The target was a histidine kinase from Methanothermobacter.

Target sequence: MSMSMIHEKLYRSENLSDIDVRGYIEGLVRSIMFSYQKPDQRVDVRFDLDDVKLNIDTIMPLGLIINELVTNAFKYAFPNGDGELLVSLKRRGDNFVLRVADNGVGLPSDFSLDNLRSLGMLLVRNLTGQLDGTLEYTSGSGTEFQIEFSEIRYAERF

Starting nanobody, numbered sequentially along the chain like the target: EVQLLESGGGLVQAGDSLRLSCAASGRTSSIKDTGWFRQAPGKEREFVAAITSDGGTKYYADSVKGRFTISRDNAKNTVYLQMNSLKPEDTAIYYCAASLEDLYLKAFYASDYGYWGQGTQVTVSS

Here is the predicted structure of the unmutated complex.
């Protein structure tokens, strides 16, 4: 199932202000896995998702963030084929915390990161800003992104 | 044109906390990224944490995630490293570094920072 098909299902939802985030994230991540996991790659995908509802204006940028982070994990984190990927969404007070973490290889020891990975990081930073959030990036013997954000609310202008 | 001064180091016991400060002066409005690196005796300088000038993105080495927190105070041109649950392995000279360019993933690499402080010693006894 492509990302476009998953997002189309969101727009056909009966309540765009109250979307089931658990079902959305699981579907999206499994679609990415189907598209990007190599035949000899064995990545154990684990979910730790609170049962929360978010409006469409929040879930759209969240989905784009997840797509970039999870795709990067399958492309870069497991050159030897095996590993684990955790996708987590937890409520923290009035905010939410998304985690995408792998136990793969971290950043390379040399300086030769390509421009596409830099552009991907720019995209994630911009989308995090749309969510009025903050981003934490951890690297070493694996990689973790943690994004704390709030649901988008539009004030009535009058 | 940018000067960095670290403070807050010292001798503590395992499990204790310390807060390091990096005060910037000079062309501080041009700083895009500020980072902390550390060098233990006989080892290469290693990345600890970094923060963007707007505070919206933070970077951590996995060895310190959950224990160290980087933050900034824009009014004071100061970046902080709150170090909790200190371990003997955290013993090192801690250096503050700054870049006038957005580093993105290059924030993890010391060679990309153009400005450095003289360092502050942190010693954690067992």
């Amino acid at each position: 199932m492509s990302m476009s098909m998953i997002h189309e299902k969101l727009y056909r939802s009966e309540n765009l202000s109250d979307i089931d985030v658990r079902g959305y994230i699981e579907g999206l991540v499994r679609s990415i896995m189907f598209s990007y996991q190599k035949p000899d790659q064995r990545v154990d995908v684990r979910f730790d998702l609170d049962d929360v509802k978010l409006n469409i204006d929040t879930i759209m940028p969240l989905g784009l963030i997840i797509n970039e982070l999870v795709t990067n994990a399958f492309k870069y984190a497991f050159p030897n084929g095996d590993g684990e990927l955790l996708v987590s969404l937890k409520r923290r007070g009035d905010n939410f915390v998304l985690r995408v973490a792998d136990n793969g290889v971290g950043l390379p020891s040399d300086f030769s990161l390509d421009n596409l990975r830099s552009l991907g990081m720019l995209l994630v930073r911009n989308l995090t800003g749309q969510l009025d959030g903050t981003l934490e990036y951890t690297s070493g013997s694996g990689t973790e992104f943690q994004i704390e954000f709030s649901e988008i609310r539009y004030a009535e202008r009058f | 044109e940018v000067q960095l001064l670290e403070s807050g180091g010292g001798l503590v016991q395992a499990g204790d906390s310390l807060r390091l400060s990096c005060a910037a002066s000079g062309r501080t409005s041009s700083i895009k990224d500020t980072g902390w690196f550390r060098q233990a005796p006989g080892k290469e300088r290693e990345f600890v944490a970094a923060i963007t000038s707007d505070g919206g993105t933070k970077y951590y080495a996995d060895s310190v995630k959950g224990r160290f927190t980087i933050s900034r105070d824009n009014a004071k041109n100061t970046v902080y490293l709150q170090m909790n649950s200190l371990k003997p392995e955290d013993t090192a000279i801690y250096y503050c570094a700054a870049s006038l360019e957005d580093l993105y993933l290059k924030a993890f690499y010391a060679s990309d920072y153009g400005y450095w402080g003289q360092g502050t010693q942190v010693t954690v006894s067992s």

All structures and binding outcomes here were predicted from models of the interface, and none was measured.

## Design 1: positions 104 and 109

The starting nanobody, the first reference, received two CDR3 mutations, Tyr104 to Glu and Tyr109 to Leu. Tyr104 had rested against the target's Leu122 and Arg125, while Tyr109 had hydrogen-bonded to the target's Pro108 backbone and leaned on its Phe111.

The pair was predicted to be affinity-reducing. Glu104 formed a salt bridge with Arg125, but Leu109 only grazed the target's Ser109. The new charge pair apparently could not replace what the two tyrosines had supplied.

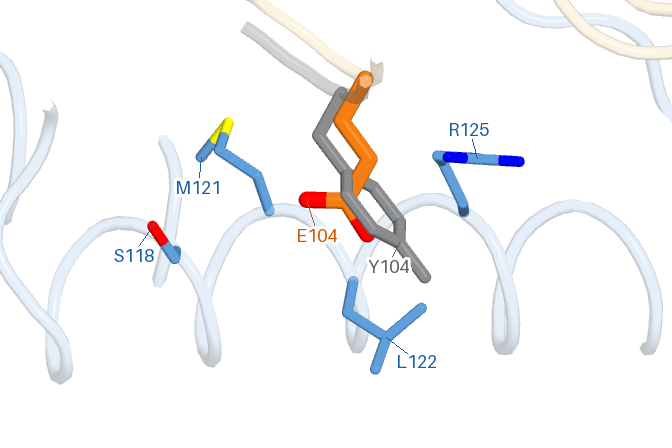
Tyr104 to Glu near target Leu122 and Arg125, with the old side chain gray, the new one orange and target residues blue. In every panel, a dashed line is a polar contact in that particular model; only those that persist from model to model count as bonds in the text.

## Design 2: position 109

Tyr109 to Gly removed the binder side chain that met the target's Pro108 and Phe111.

In the model, this appeared to impair binding severely. No reliable pose emerged, so new contacts could not be read. Glycine offers no ring and loosens a loop, and either could have mattered.

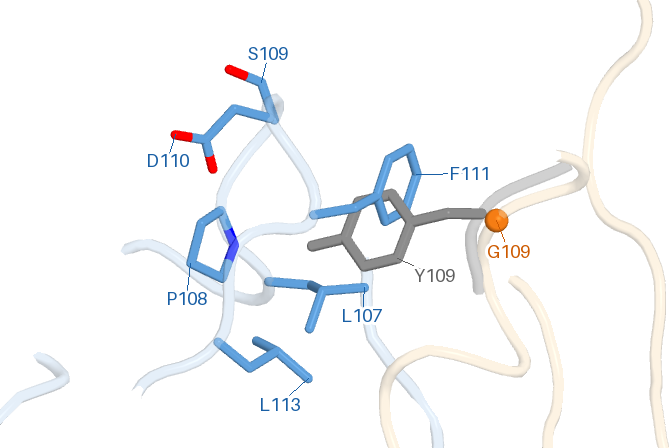
Tyr109 to Gly beside target Pro108 and Phe111.

## Design 3: position 109

Tyr109 to Phe kept the ring that lay against the target's Phe111 and removed only the hydroxyl, the group able to bond to its Pro108 backbone.

Predicted binding strength was far lower than for the reference, and the pose was uncertain. A ring alone was evidently insufficient, which suggested that the hydroxyl helped anchor CDR3.

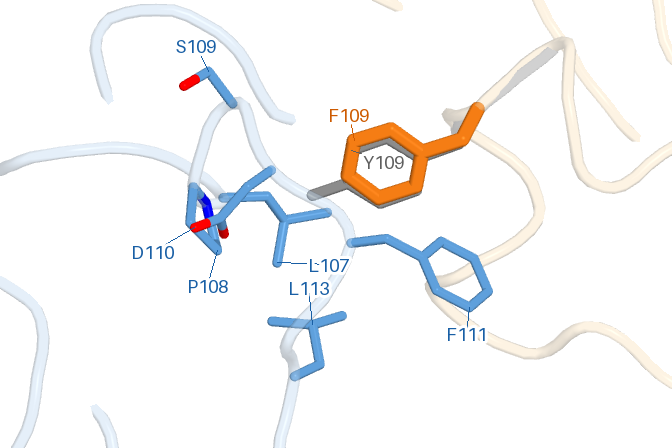
Tyr109 to Phe, overlaid on the reference pose, near target Pro108 and Phe111.

## Design 4: position 112

Asp112 to Thr altered a CDR3 residue that had no stable contact with the target.

The computed outcome for target engagement was a large loss, with no dependable pose. Contacts did not explain it, although a branched side chain here might have disturbed the loop's shape.

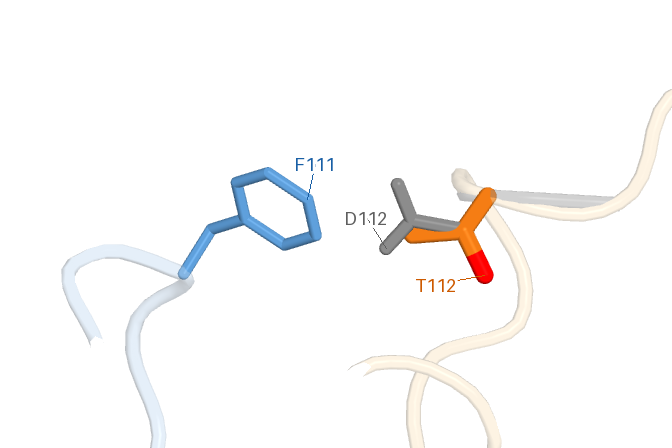
Asp112 to Thr, overlaid on the reference pose, with target Phe111.

## Design 5: positions 108 and 109

Phe108 to Tyr was combined with Tyr109 to His. The binder's Phe108 had nestled against the target's Leu107, Tyr137 and Ser139, next to Tyr109's contacts with Pro108 and Phe111.

The prediction marked this pair as strongly affinity-reducing, and the model settled on no clear pose. An added hydroxyl may have fitted poorly at 108, but replacing Tyr109 could have been enough by itself.

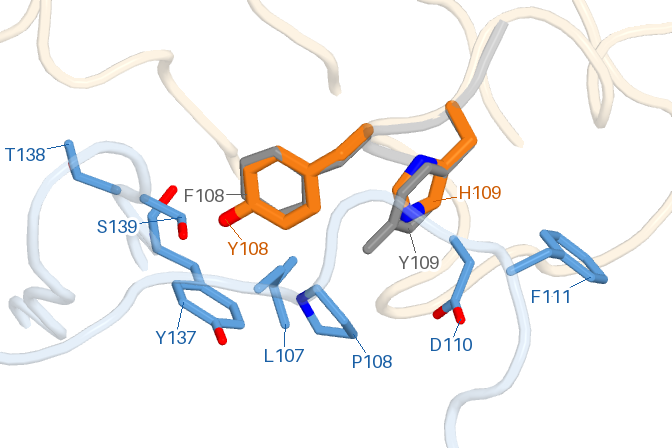
Phe108 to Tyr and Tyr109 to His, overlaid on the reference pose, near target Leu107, Pro108, Phe111 and Tyr137.

## Design 6: position 56

Gly56 to Arg added a side chain in CDR2, where glycine had made a backbone-to-backbone hydrogen bond with the target's Leu135.

As modeled, the mutation appeared to enhance binding. Arg56 kept that bond and added a salt bridge to the target's Asp132 and a hydrogen bond to its Gly133 backbone. A long, positive side chain probably helped by reaching this acidic loop without disturbing the strand pairing. This design became the reference.

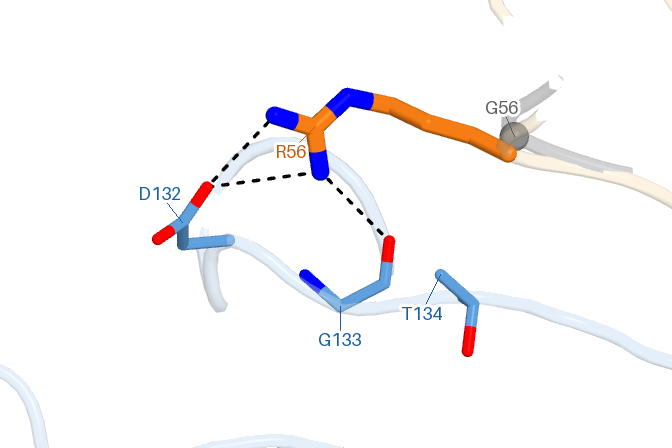
Gly56 to Arg beside target Asp132, Gly133 and Thr134.

## Design 7: positions 59 and 105

Tyr59 to Thr in CDR2 came with Leu105 to Tyr in CDR3. Both original residues had touched the target's Met121 and Tyr137, and Leu105 had also reached its Leu113.

Expected binding strength fell far below the reference's, and no trustworthy pose was found. Threonine may have left a gap, or tyrosine may have crowded the shared patch; the two effects could not be separated.

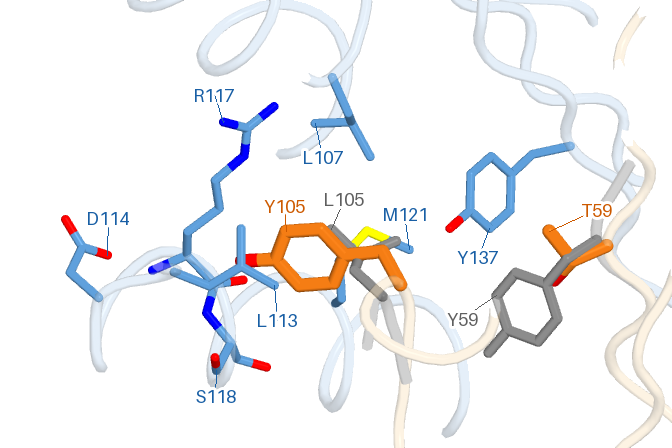
Leu105 to Tyr and Tyr59 to Thr near target Leu113, Met121 and Tyr137.

## Design 8: positions 102 and 109

Asp102 to Glu was paired with Tyr109 to Asn in CDR3. In the current reference, Asp102 formed a salt bridge with the target's Arg125, and Tyr109 bonded to the target's Pro108 backbone while touching its Ser109.

The predicted result for target engagement was a loss. Glu102 hardly reached Arg125, and Asn109 bonded to the target's Phe111 backbone instead. Keeping charge and polarity apparently did not suffice when side-chain lengths changed.

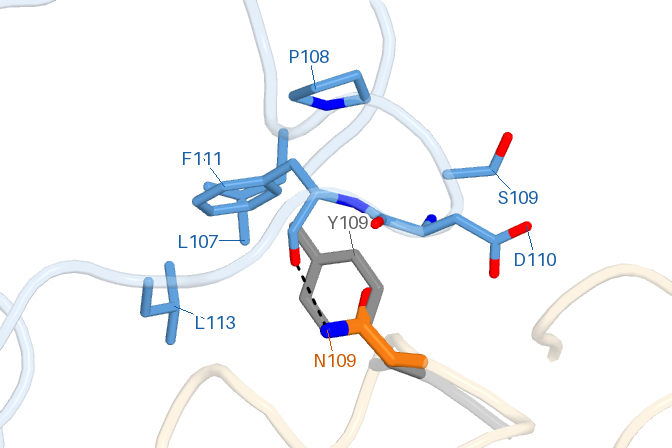
Tyr109 to Asn near target Pro108, Ser109 and Phe111.

## Design 9: positions 57 and 104

The binder mutations were Thr57 to Gly and Tyr104 to Trp. Thr57 had contacted the target's Arg125 and Leu135, and Tyr104 had covered its Met121, Leu122 and Arg125.

This pair was computed to be strongly affinity-reducing, with the pose left unresolved. Glycine could have loosened the CDR2 strand, or tryptophan could have been too bulky against the target helix.

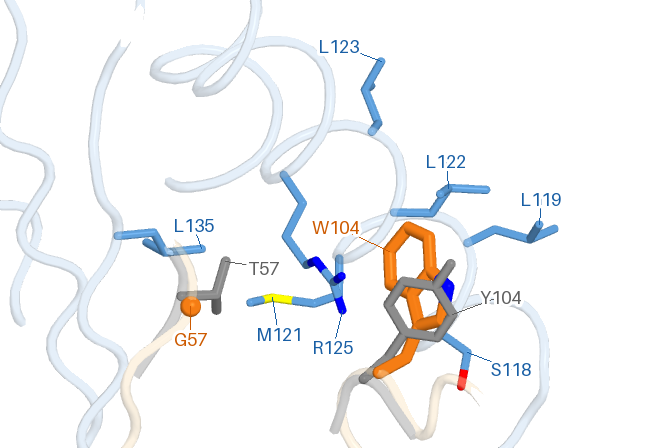
Tyr104 to Trp and Thr57 to Gly, overlaid on the reference pose, near target Met121, Leu122, Arg125 and Leu135.

## Design 10: positions 33 and 111

Asp33 to Ala in CDR1 accompanied Ser111 to Glu in CDR3. Neither original residue touched the target consistently.

The modeled mutations appeared to impair binding greatly. Neither new residue made a steady contact, but others shifted. Binder Leu105 gained the target's Leu107, while Thr57 lost Arg125, and Tyr59 and Tyr104 lost Met121. The effect was probably indirect, through the arrangement of the loops.

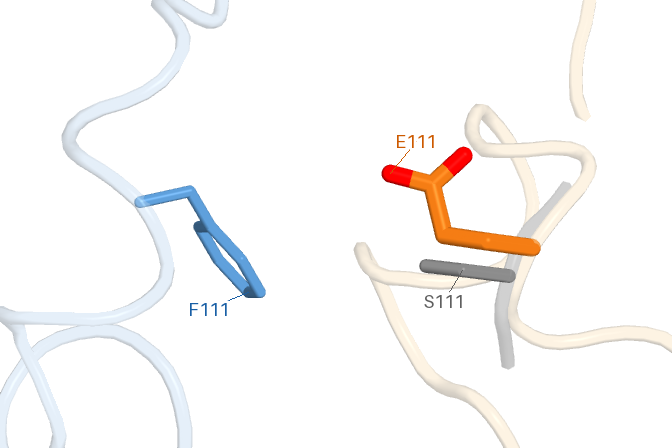
Ser111 to Glu on the binder, with target Phe111.

## Design 11: positions 105 and 106

Leu105 to Glu and Lys106 to Glu made CDR3 more acidic. Leu105 had sat against the target's Leu113, Met121 and Tyr137, whereas Lys106 had only brushed Leu113.

Predicted binding strength was higher than for the reference. Glu105 still lay against Met121 and Tyr137, and added a hydrogen bond to Tyr137 and a salt bridge to the target's Arg117. Glu106 remained peripheral. Elsewhere, binder Thr57 lost Arg125, Tyr59 lost Met121, and Lys65 lost a salt bridge to Glu144.

Glutamate plausibly suited 105 because its carbon stem could pack while its tip met polar partners, though neither mutation was isolated. Both were carried forward in the new reference.

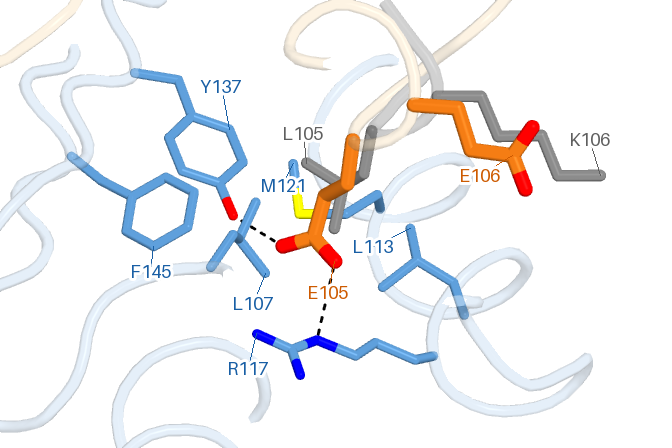
Leu105 to Glu and Lys106 to Glu near target Leu113, Arg117, Met121 and Tyr137.

## Design 12: positions 56 and 105

Arg56 to Gly and Glu105 to Leu restored two starting residues. Arg56 had engaged the target's Asp132, Gly133 and Leu135, and Glu105 its Arg117, Met121 and Tyr137.

The modeled outcome for engagement was a large loss. Gly56 kept only the Leu135 backbone bond, Leu105 returned to its original packing, and Tyr59 regained Met121. The two charged side chains together thus seemed to matter, and Glu106 did not make up for them.

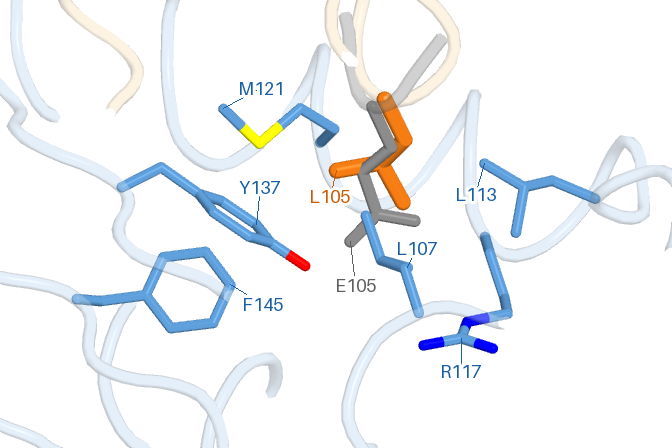
Glu105 to Leu near target Leu113, Arg117, Met121 and Tyr137.

## Design 13: positions 111 and 112

Ser111 to Glu was joined by Asp112 to Gly. Neither CDR3 residue had held a lasting contact with the target.

The pair was predicted to be affinity-enhancing. The new residues also stayed clear of the target, so contacts offered no explanation. Glu111 had fared badly alongside Ala33, as had Thr112 alone. Perhaps glycine allowed a favorable loop shape while glutamate replaced the lost charge. This design became the reference.

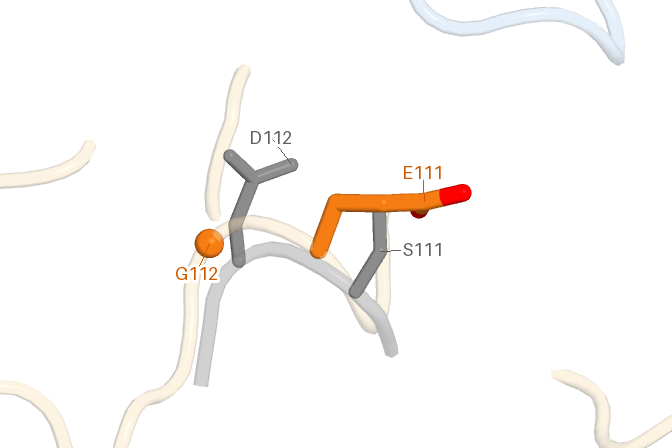
Ser111 to Glu and Asp112 to Gly, with no target residue near enough to draw.

## Design 14: positions 56 and 57

Arg56 to Lys and Thr57 to Val were conservative mutations in CDR2. Arg56 had bonded to the target's Asp132, Gly133 and Leu135, and Thr57 had rested on Leu135.

In the model, they appeared to leave binding about unchanged. Lys56 kept only the Leu135 backbone bond, Val57 touched both Leu135 and Arg125, and binder Glu105 lost its salt bridge to Arg117. Valine's packing may have compensated, or a nearby positive charge may have mattered more than any particular salt bridge. The reference was retained.

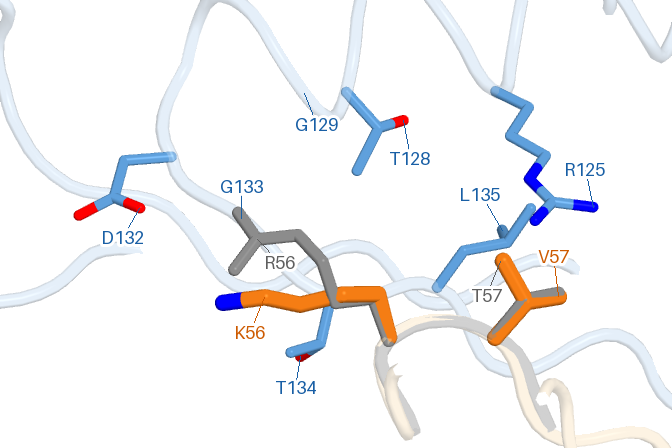
Arg56 to Lys and Thr57 to Val near target Arg125, Asp132, Gly133 and Leu135.

## Design 15: positions 52 and 109

Thr52 to Leu in CDR2 was combined with Tyr109 to His. Thr52 had skimmed the target's Arg125, and Tyr109 had held its Pro108 backbone and Phe111.

Computed binding strength was far below the reference's. Leu52 pressed against Arg125, and His109 touched only the target's Ser109. Arg125 traded its salt bridge with binder Asp102 for one with Asp54. Arg56 gained contacts with Gly129 and Thr134, while Asp62 lost its hydrogen bond to the Ser141 backbone and Lys65 its bond to Thr138. Losing Tyr109 was a likely contributor, though Leu52 may have shared the cost.

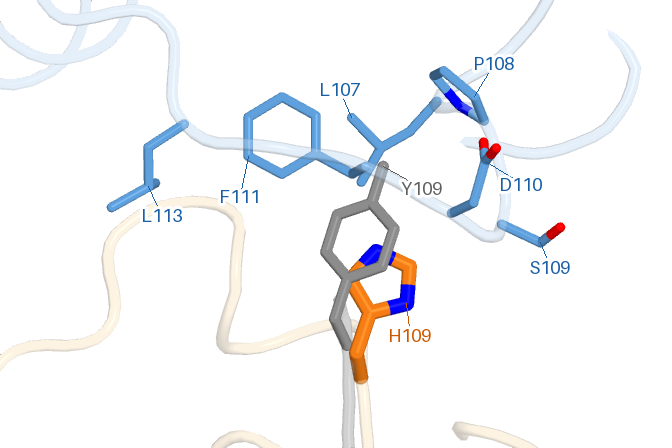
Tyr109 to His near target Pro108, Ser109 and Phe111.

## What the predictions favored

The best overall was Design 13, carrying Gly56 to Arg, Leu105 to Glu, Lys106 to Glu, Ser111 to Glu and Asp112 to Gly. It was predicted to bind far better than the starting nanobody, with a confidently modeled interface.

Final sequence: EVQLLESGGGLVQAGDSLRLSCAASGRTSSIKDTGWFRQAPGKEREFVAAITSDGRTKYYADSVKGRFTISRDNAKNTVYLQMNSLKPEDTAIYYCAASLEDLYEEAFYAEGYGYWGQGTQVTVSS

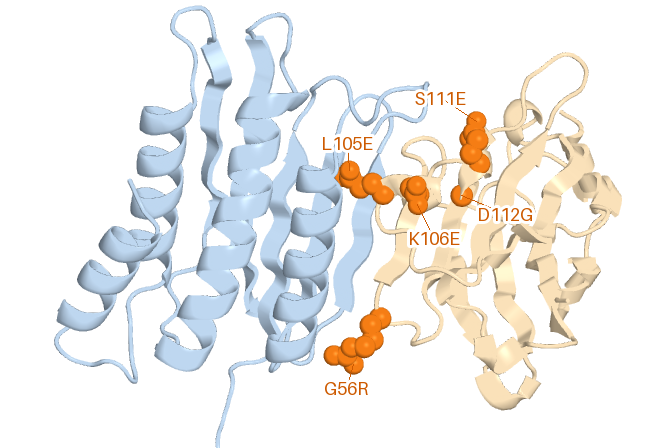
The final complex, with the target pale blue, the binder pale orange and the side chains that differ from the start as orange spheres.

The modeled interface rested on backbone pairing of binder Arg56, Lys58, Tyr60 and Asp62 with target Leu135, Tyr137 and Ser139. In the framework, Asp62 also bonded to the target's Ser141, and Lys65 to its Glu136 and Thr138. Binder Tyr59 and Phe108 packed against the target's Tyr137, and Tyr104 against its Met121 and Leu122.

Around this core, the predictions favored complementary charges: a long basic residue at binder position 56 near Asp132, glutamate at 105 near Arg117, and aspartate at 102 near Arg125. They also favored tyrosine at 109, with both ring and hydroxyl, since every design that replaced it fared worse.

They argued against replacing the aromatic residues at 59, 104 and 108, although these were only tested in paired mutations. Positions 33, 111 and 112 called for care despite having no steady target contact, and only the combination of Glu111 with Gly112 was favored there.